# Binder variants against a helix-turn-helix domain-containing protein

Target, a helix-turn-helix domain-containing protein: MKLSAKVKALREAEGLSQAKFCKIIDLPLSTLKKYETGNFEPGGNALLKITTHPQFQKYALWLMTDKTAPQAGQIAPAIAHNGQEPTESNHSEKQTG

Starting minibinder: SPLSEKELEARVEKIKRLMDEGKEKLAKLFEFEGSPEGRREFLRKFKKLTEIIVQNLREANKQ

Co-folded model of the target and the binder:
């Protein structure tokens, strides 16, 4: 899943409009619209703002790696396209150990 | 349900490896953007985020 699609998924999972989401993370609305149309991937500044924001940091691991760690408070959005949350997400086999 | 000490430490190490993978991806974005200040700020905040995530796992395991 593209980073832009994941950003949209976490915004929608929080029940936020584009305008409200942008206000919370201090991002220009026009910038978010470019991400969500799929024409432009989020840059480092946008991803930093999201992954370190107290409301959205719970999605940080999933956003970057597609993995979750629910026992550590790291989750995927509940309404993600593939219904990922009902099962453990370690399946993507990104285990490096 | 609580993990054994061995299982907990293995899970902690896996989380650190995954966070390091994510860190490298984001660090490259800042390099591409030509933002050494952004990269430095990101690395500092990302280290703190990793510590929070690991601590959350350890706290959850005490229950």
């Amino acid at each position: 899943m593209k980073l832009s699609a994941k950003v949209k998924a976490l915004r929608e999972a929080e029940g936020l409009s584009q305008a409200k989401f942008c206000k919370i993370i201090d991002l220009p609305l026009s910038t978010l619209k470019k991400y969500e149309t799929g024409n432009f991937e989020p840059g480092g500044n946008a991803l930093l703002k999201i992954t370190t924001h107290p409301q959205f940091q719970k999605y940080a691991l999933w956003l970057m790696t597609d993995k979750t760690a629910p026992q550590a408070g790291q989750i995927a959005p509940a309404i993600a396209h593939n219904g990922q949350e009902p099962t453990e997400s370690n399946h993507s086999e990104k285990q490096t150990g | 349900s609580p993990l054994s000490e061995k299982e907990l430490e293995a899970r902690v190490e896996k989380i650190k490896r995954l966070m390091d993978e994510g860190k490298e991806k984001l660090a490259k974005l800042f390099e591409f953007e030509g933002s050494p200040e952004g990269r430095r700020e990101f690395l500092r905040k990302f280290k703190k985020l990793t510590e929070i995530i690991v601590q959350n796992l350890r706290e959850a395991n005490k229950q």

All structures and binding outcomes here are predictions from modeled interfaces, not measurements.

## Contacts around the binder's first helix

What does swapping isoleucine 15 to valine do? Binder Ile15 rests against Ala69 in a target loop.

Prediction: The swap is computed to be unfavorable relative to the starting design, which remains the current lead. Valine, a carbon shorter, only grazes Ala69, so reach probably matters here.

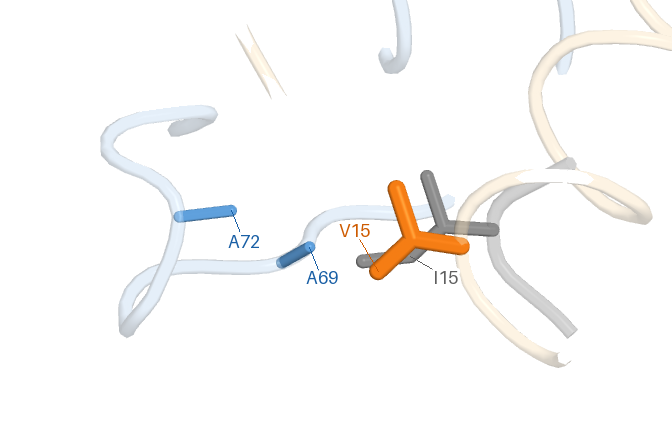
Isoleucine 15 to valine near target Ala69 and Ala72, with the old side chain gray, the new one orange and target residues blue. Only one of the repeated predictions is pictured each time, with dashes for its possible hydrogen bonds; only those that persist from model to model count as bonds in the text.

What about glutamate 33 to arginine? Binder Glu33 hydrogen-bonds to the backbone of target Gly44.

Prediction: Arginine is predicted to impair binding. It finds no lasting target contact, plausibly because its positive side chain cannot accept a hydrogen bond as glutamate does.

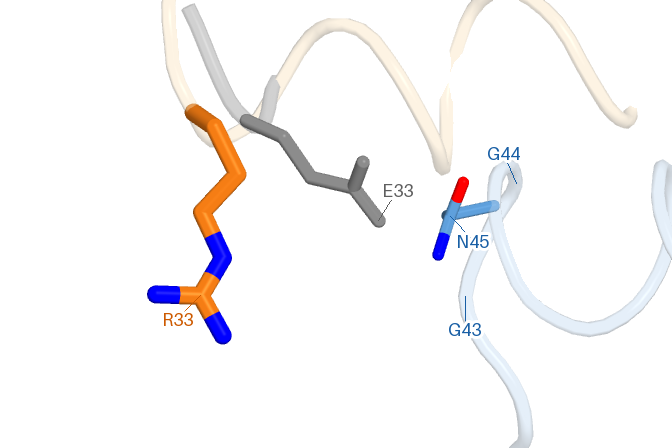
Glutamate 33 to arginine, beside target Gly43, Gly44 and Asn45.

How do leucine 18 to serine and glutamate 41 to aspartate fare together? Binder Leu18 lies against target Lys67, while Glu41, on the binder's second helix, meets target Leu48.

Prediction: The pair is computed to be unfavorable. Ser18 hydrogen-bonds to Lys67, and Asp41 hardly reaches Leu48. Both shorter side chains probably sacrifice packing, but their effects cannot be separated.

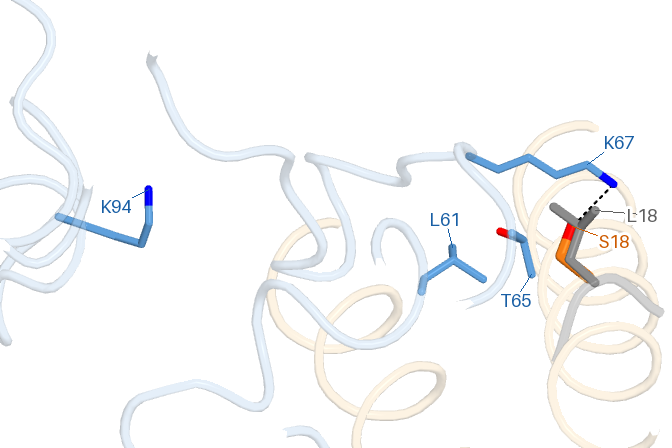
Leucine 18 to serine, near target Leu61, Thr65 and Lys67.

Does leucine 29 to isoleucine make a difference? Binder Leu29 sits against target Gly44.

Prediction: Binding is predicted to stay about the same, and the swap is not kept. Ile29 brushes target Leu3, Gly43, Gly44 and Leu47, perhaps trading a firm contact for lighter ones of similar worth.

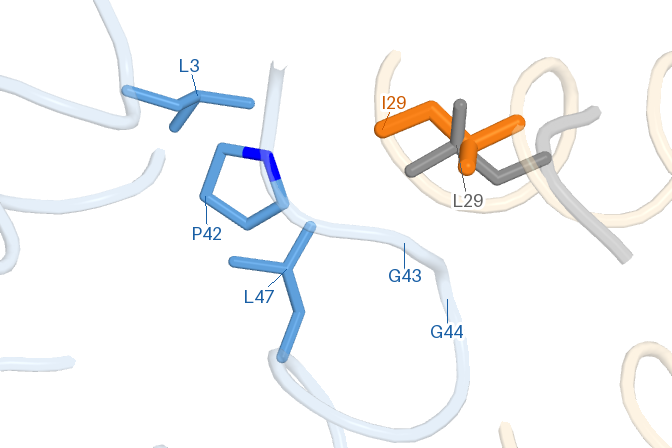
Leucine 29 to isoleucine, among target Leu3, Gly43, Gly44 and Leu47.

## Facing the target's helices

What follows from swapping leucine 49 to threonine? Leu49, on the binder's second helix, leans on target Gln57.

Prediction: This variant is predicted to impair binding. It yields no reliable bound structure, so lost packing from the shorter, more polar threonine is only a possible explanation.

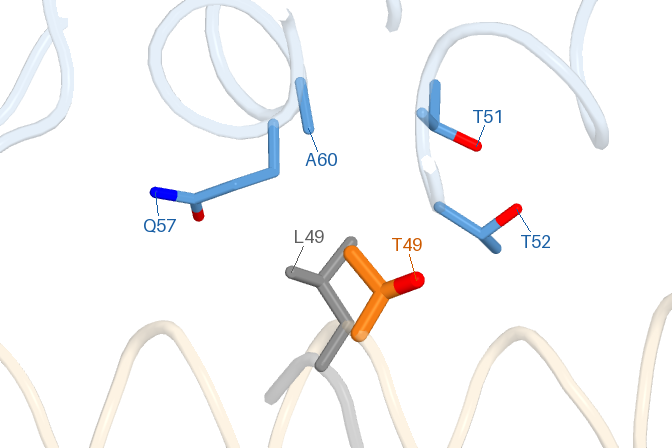
Leucine 49 to threonine, with target Thr51, Thr52, Gln57 and Ala60.

How does glutamate 33 to leucine fare? The current lead still has the hydrogen bond from its Glu33 to the target's Gly44 backbone.

Prediction: Leucine is computed to be strongly unfavorable. The binder cannot be placed with confidence. Like arginine, leucine lacks a side-chain hydrogen-bond acceptor, which may explain both results.

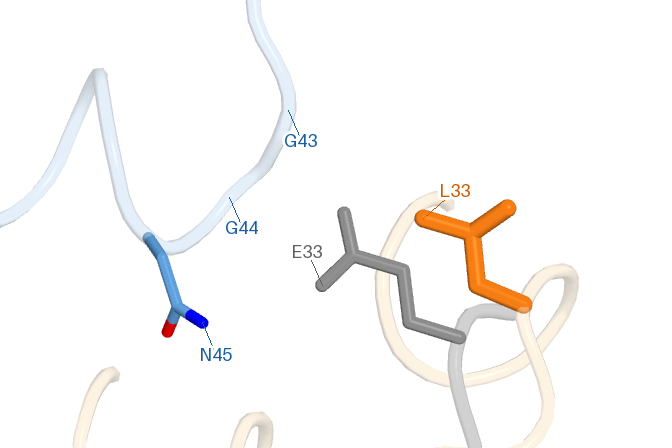
Glutamate 33 to leucine, beside target Gly43, Gly44 and Asn45.

What happens on swapping phenylalanine 46 to tryptophan? Phe46, on the binder's second helix, contacts target Met64.

Prediction: The swap is predicted to improve binding, and this variant becomes the current lead. Trp46 keeps Met64 and also reaches target Thr51 and Ala60. Its larger ring system probably covers this mostly nonpolar patch more fully.

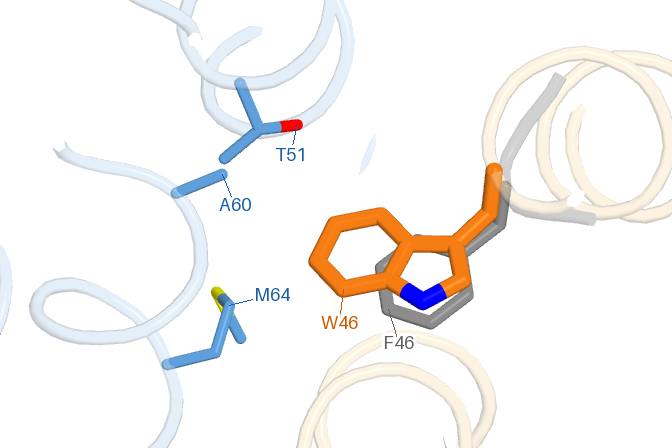
Phenylalanine 46 to tryptophan, with target Thr51, Ala60 and Met64.

## Along the target's Ala72 loop

What comes of pairing leucine 29 to isoleucine with isoleucine 53 to threonine? Binder Leu29 touches target Gly44, and Ile53, on the binder's second helix, touches target Gln74.

Prediction: Together they are computed to be strongly favorable, and both enter the current lead. Ile29 skims target Leu3, Gly43, Gly44, Leu47 and Met64, while Thr53 settles against target Ala72. A smaller, more polar residue may suit that loop. Ile29 alone was neutral earlier, which points toward Thr53, but that comparison lacked Trp46 and no variant isolates the threonine.

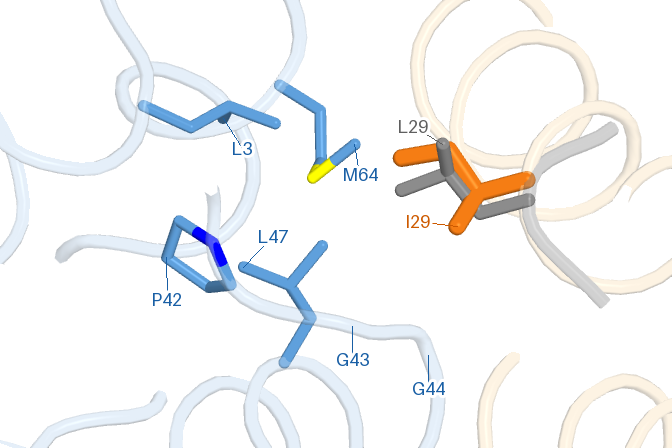
Leucine 29 to isoleucine, among target Leu3, Gly44, Leu47 and Met64.

What do isoleucine 15 to valine and leucine 57 to alanine do together? Binder Ile15 now meets target Ala72, and binder Leu57 meets target Gln71 and Ala72.

Prediction: The pair is computed to be neutral and is not carried forward. Both smaller residues still touch Ala72, though Ala57 loses Gln71. Valine's earlier cost may depend on its surroundings, since position 15 then faced target Ala69.

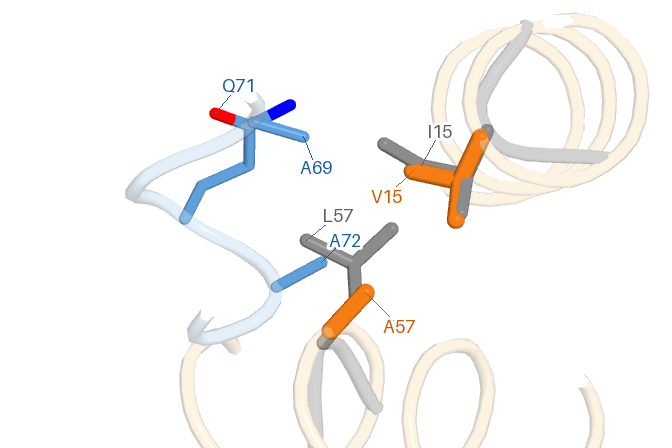
Isoleucine 15 to valine and leucine 57 to alanine near target Ala69, Gln71 and Ala72, with the old binder laid onto the new pose.

What about asparagine 56 to valine? Binder Asn56, originally hydrogen-bonded to the backbone of target Ala72, simply rests against that residue in the current lead.

Prediction: Predicted binding is essentially unchanged, so Asn56 stays. Valine touches Ala72 too, suggesting that the amide is dispensable here.

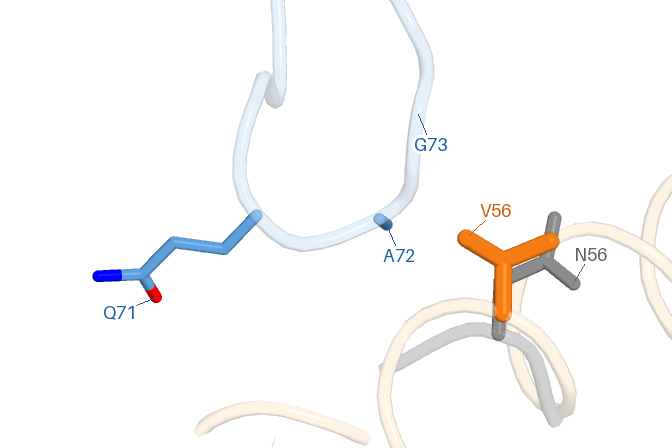
Asparagine 56 to valine, beside target Gln71, Ala72 and Gly73.

## Around the target's Leu48

What is the effect of phenylalanine 30 to serine? Phe30, on the binder's first helix, covers target Gly44 and Leu48.

Prediction: The swap is computed to make little difference and is not kept. Ser30 only grazes Gly44. Binder Glu33 loses its hydrogen bond, and binder Glu21 and Lys45 lose packing against target Lys67 and Leu48, respectively. New contacts may compensate: binder Met19, Leu26 and Ile29 meet target Gln74, Leu48 and Leu47, in that order.

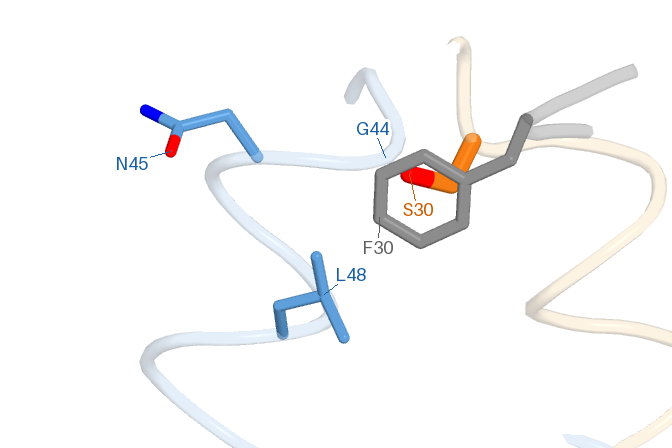
Phenylalanine 30 to serine, with target Gly44, Asn45 and Leu48.

How does phenylalanine 42 to methionine fare? Phe42, on the binder's second helix, presses against target Leu48.

Prediction: Methionine is predicted to improve binding and joins the current lead. It keeps the Leu48 contact, while binder Leu26 gains target Leu48 and binder Met19 gains target Gln74. Replacing a rigid ring with a flexible nonpolar chain may let the surfaces fit more closely.

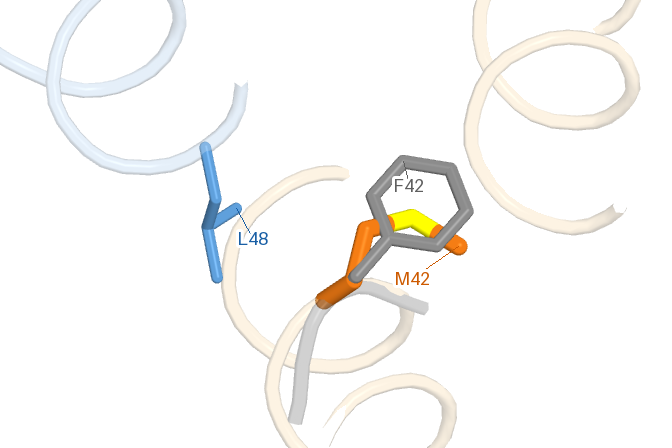
Phenylalanine 42 to methionine, beside target Leu48.

## The target's Ala72 loop and Met64 patch

Does leucine 57 to valine matter? Binder Leu57 lies against target Gln71 and Ala72.

Prediction: Binding is predicted to hold steady, and the current lead keeps leucine. Val57 retains only Ala72, while binder Arg11 picks up Gln71. As the alanine variant also suggested, a long side chain seems unnecessary here.

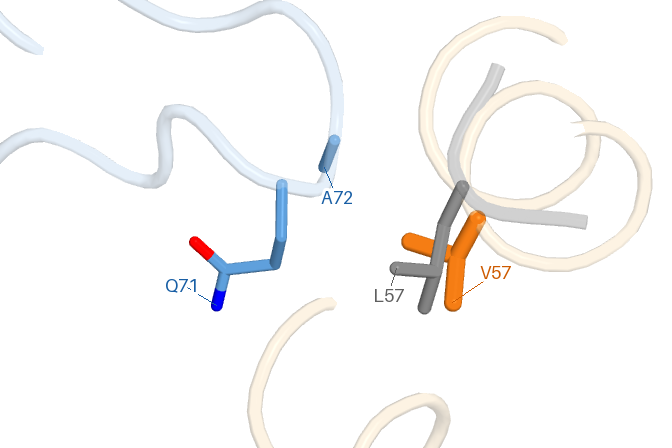
Leucine 57 to valine, near target Gln71 and Ala72.

What results from leucine 26 to histidine plus threonine 53 to tryptophan? Leu26, on the binder's first helix, nestles among target Leu47, Leu48 and Met64, while binder Thr53 touches target Ala72.

Prediction: The combination is predicted to impair binding severely. No trustworthy bound arrangement emerges. Histidine may be too polar for its patch, or tryptophan too bulky for the loop, and either or both could be responsible.

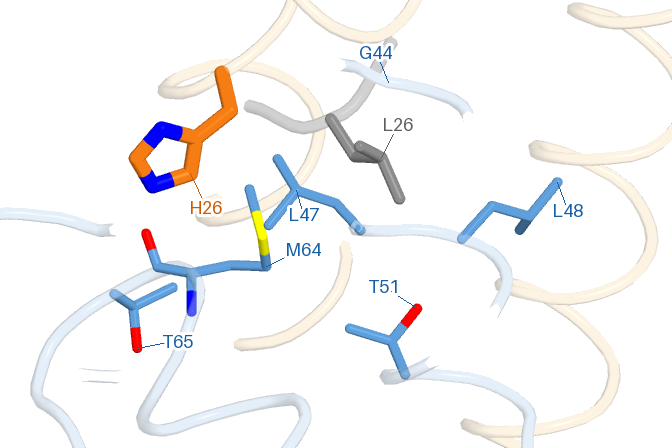
Leucine 26 to histidine near target Leu47, Leu48 and Met64, with the variant laid onto the earlier design's pose.

What does lysine 25 to leucine do? Lys25, on the binder's first helix, lies along target Met64.

Prediction: This swap is computed to be highly unfavorable. The modeled complex is too uncertain for contacts to explain why. Lysine hydrogen-bonded to the Met64 backbone in the starting design, so its reach or charged tip may matter.

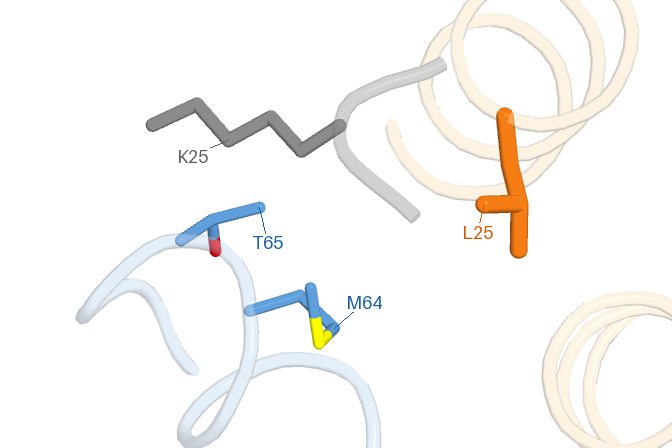
Lysine 25 to leucine near target Met64 and Thr65, with the variant laid onto the earlier design's pose.

What about leucine 26 to glutamine? Binder Leu26 contacts target Leu47, Leu48 and Met64.

Prediction: Glutamine is predicted to impair binding. It keeps Met64 and hydrogen-bonds to target Thr51, but loses both leucines. The new bond probably fails to repay the lost nonpolar packing, a reading consistent with the histidine variant.

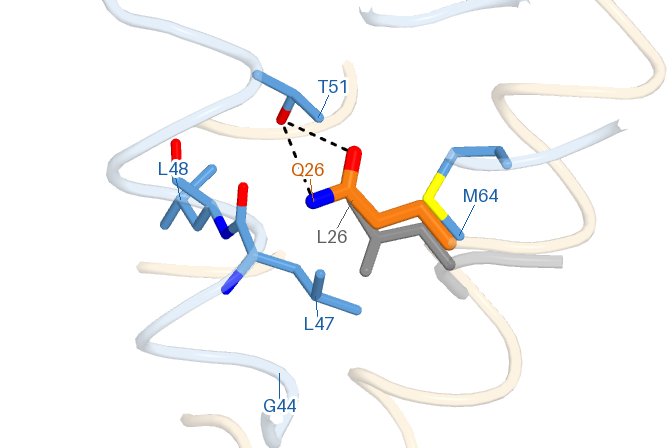
Leucine 26 to glutamine, among target Leu47, Leu48, Thr51 and Met64.

## The whole interface

The best design carries leucine 29 to isoleucine, phenylalanine 42 to methionine, phenylalanine 46 to tryptophan and isoleucine 53 to threonine. Together they are predicted to improve binding greatly over the start.

Its sequence: SPLSEKELEARVEKIKRLMDEGKEKLAKIFEFEGSPEGRREMLRKWKKLTEITVQNLREANKQ

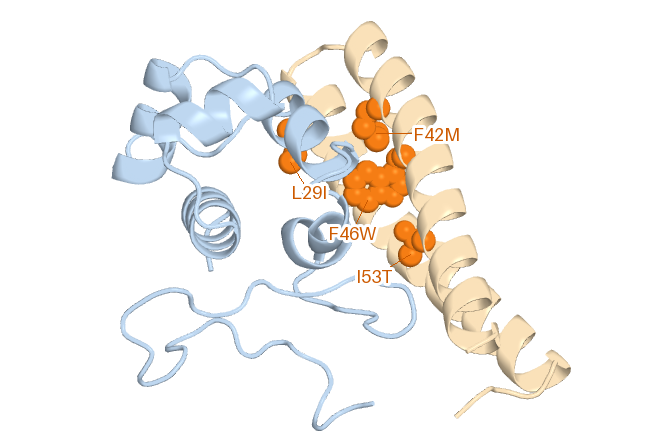
The final complex, with the target pale blue, the binder pale orange and side chains that differ from the start as orange spheres.

The predictions favor a binder that covers the target's Leu47, Leu48, Ala60 and Met64 with nonpolar side chains: leucine at 26, flexible methionine at 42 and broad tryptophan at 46. Around these, they favor keeping binder Glu33 for the target's Gly44 backbone, Lys25 beside target Met64 and Leu49 against target Gln57. Binder Thr53, at the target's Ala72 loop, is favored in combination with Ile29, and isoleucine is the safer choice at 15. Binder positions 30, 56 and 57 tolerate the replacements tried.

The predictions argue against polar residues at 26, arginine or leucine at 33, leucine at 25, threonine at 49, and shortening 18 and 41 together. Bulk at 53 is suspect, though it was never tried alone.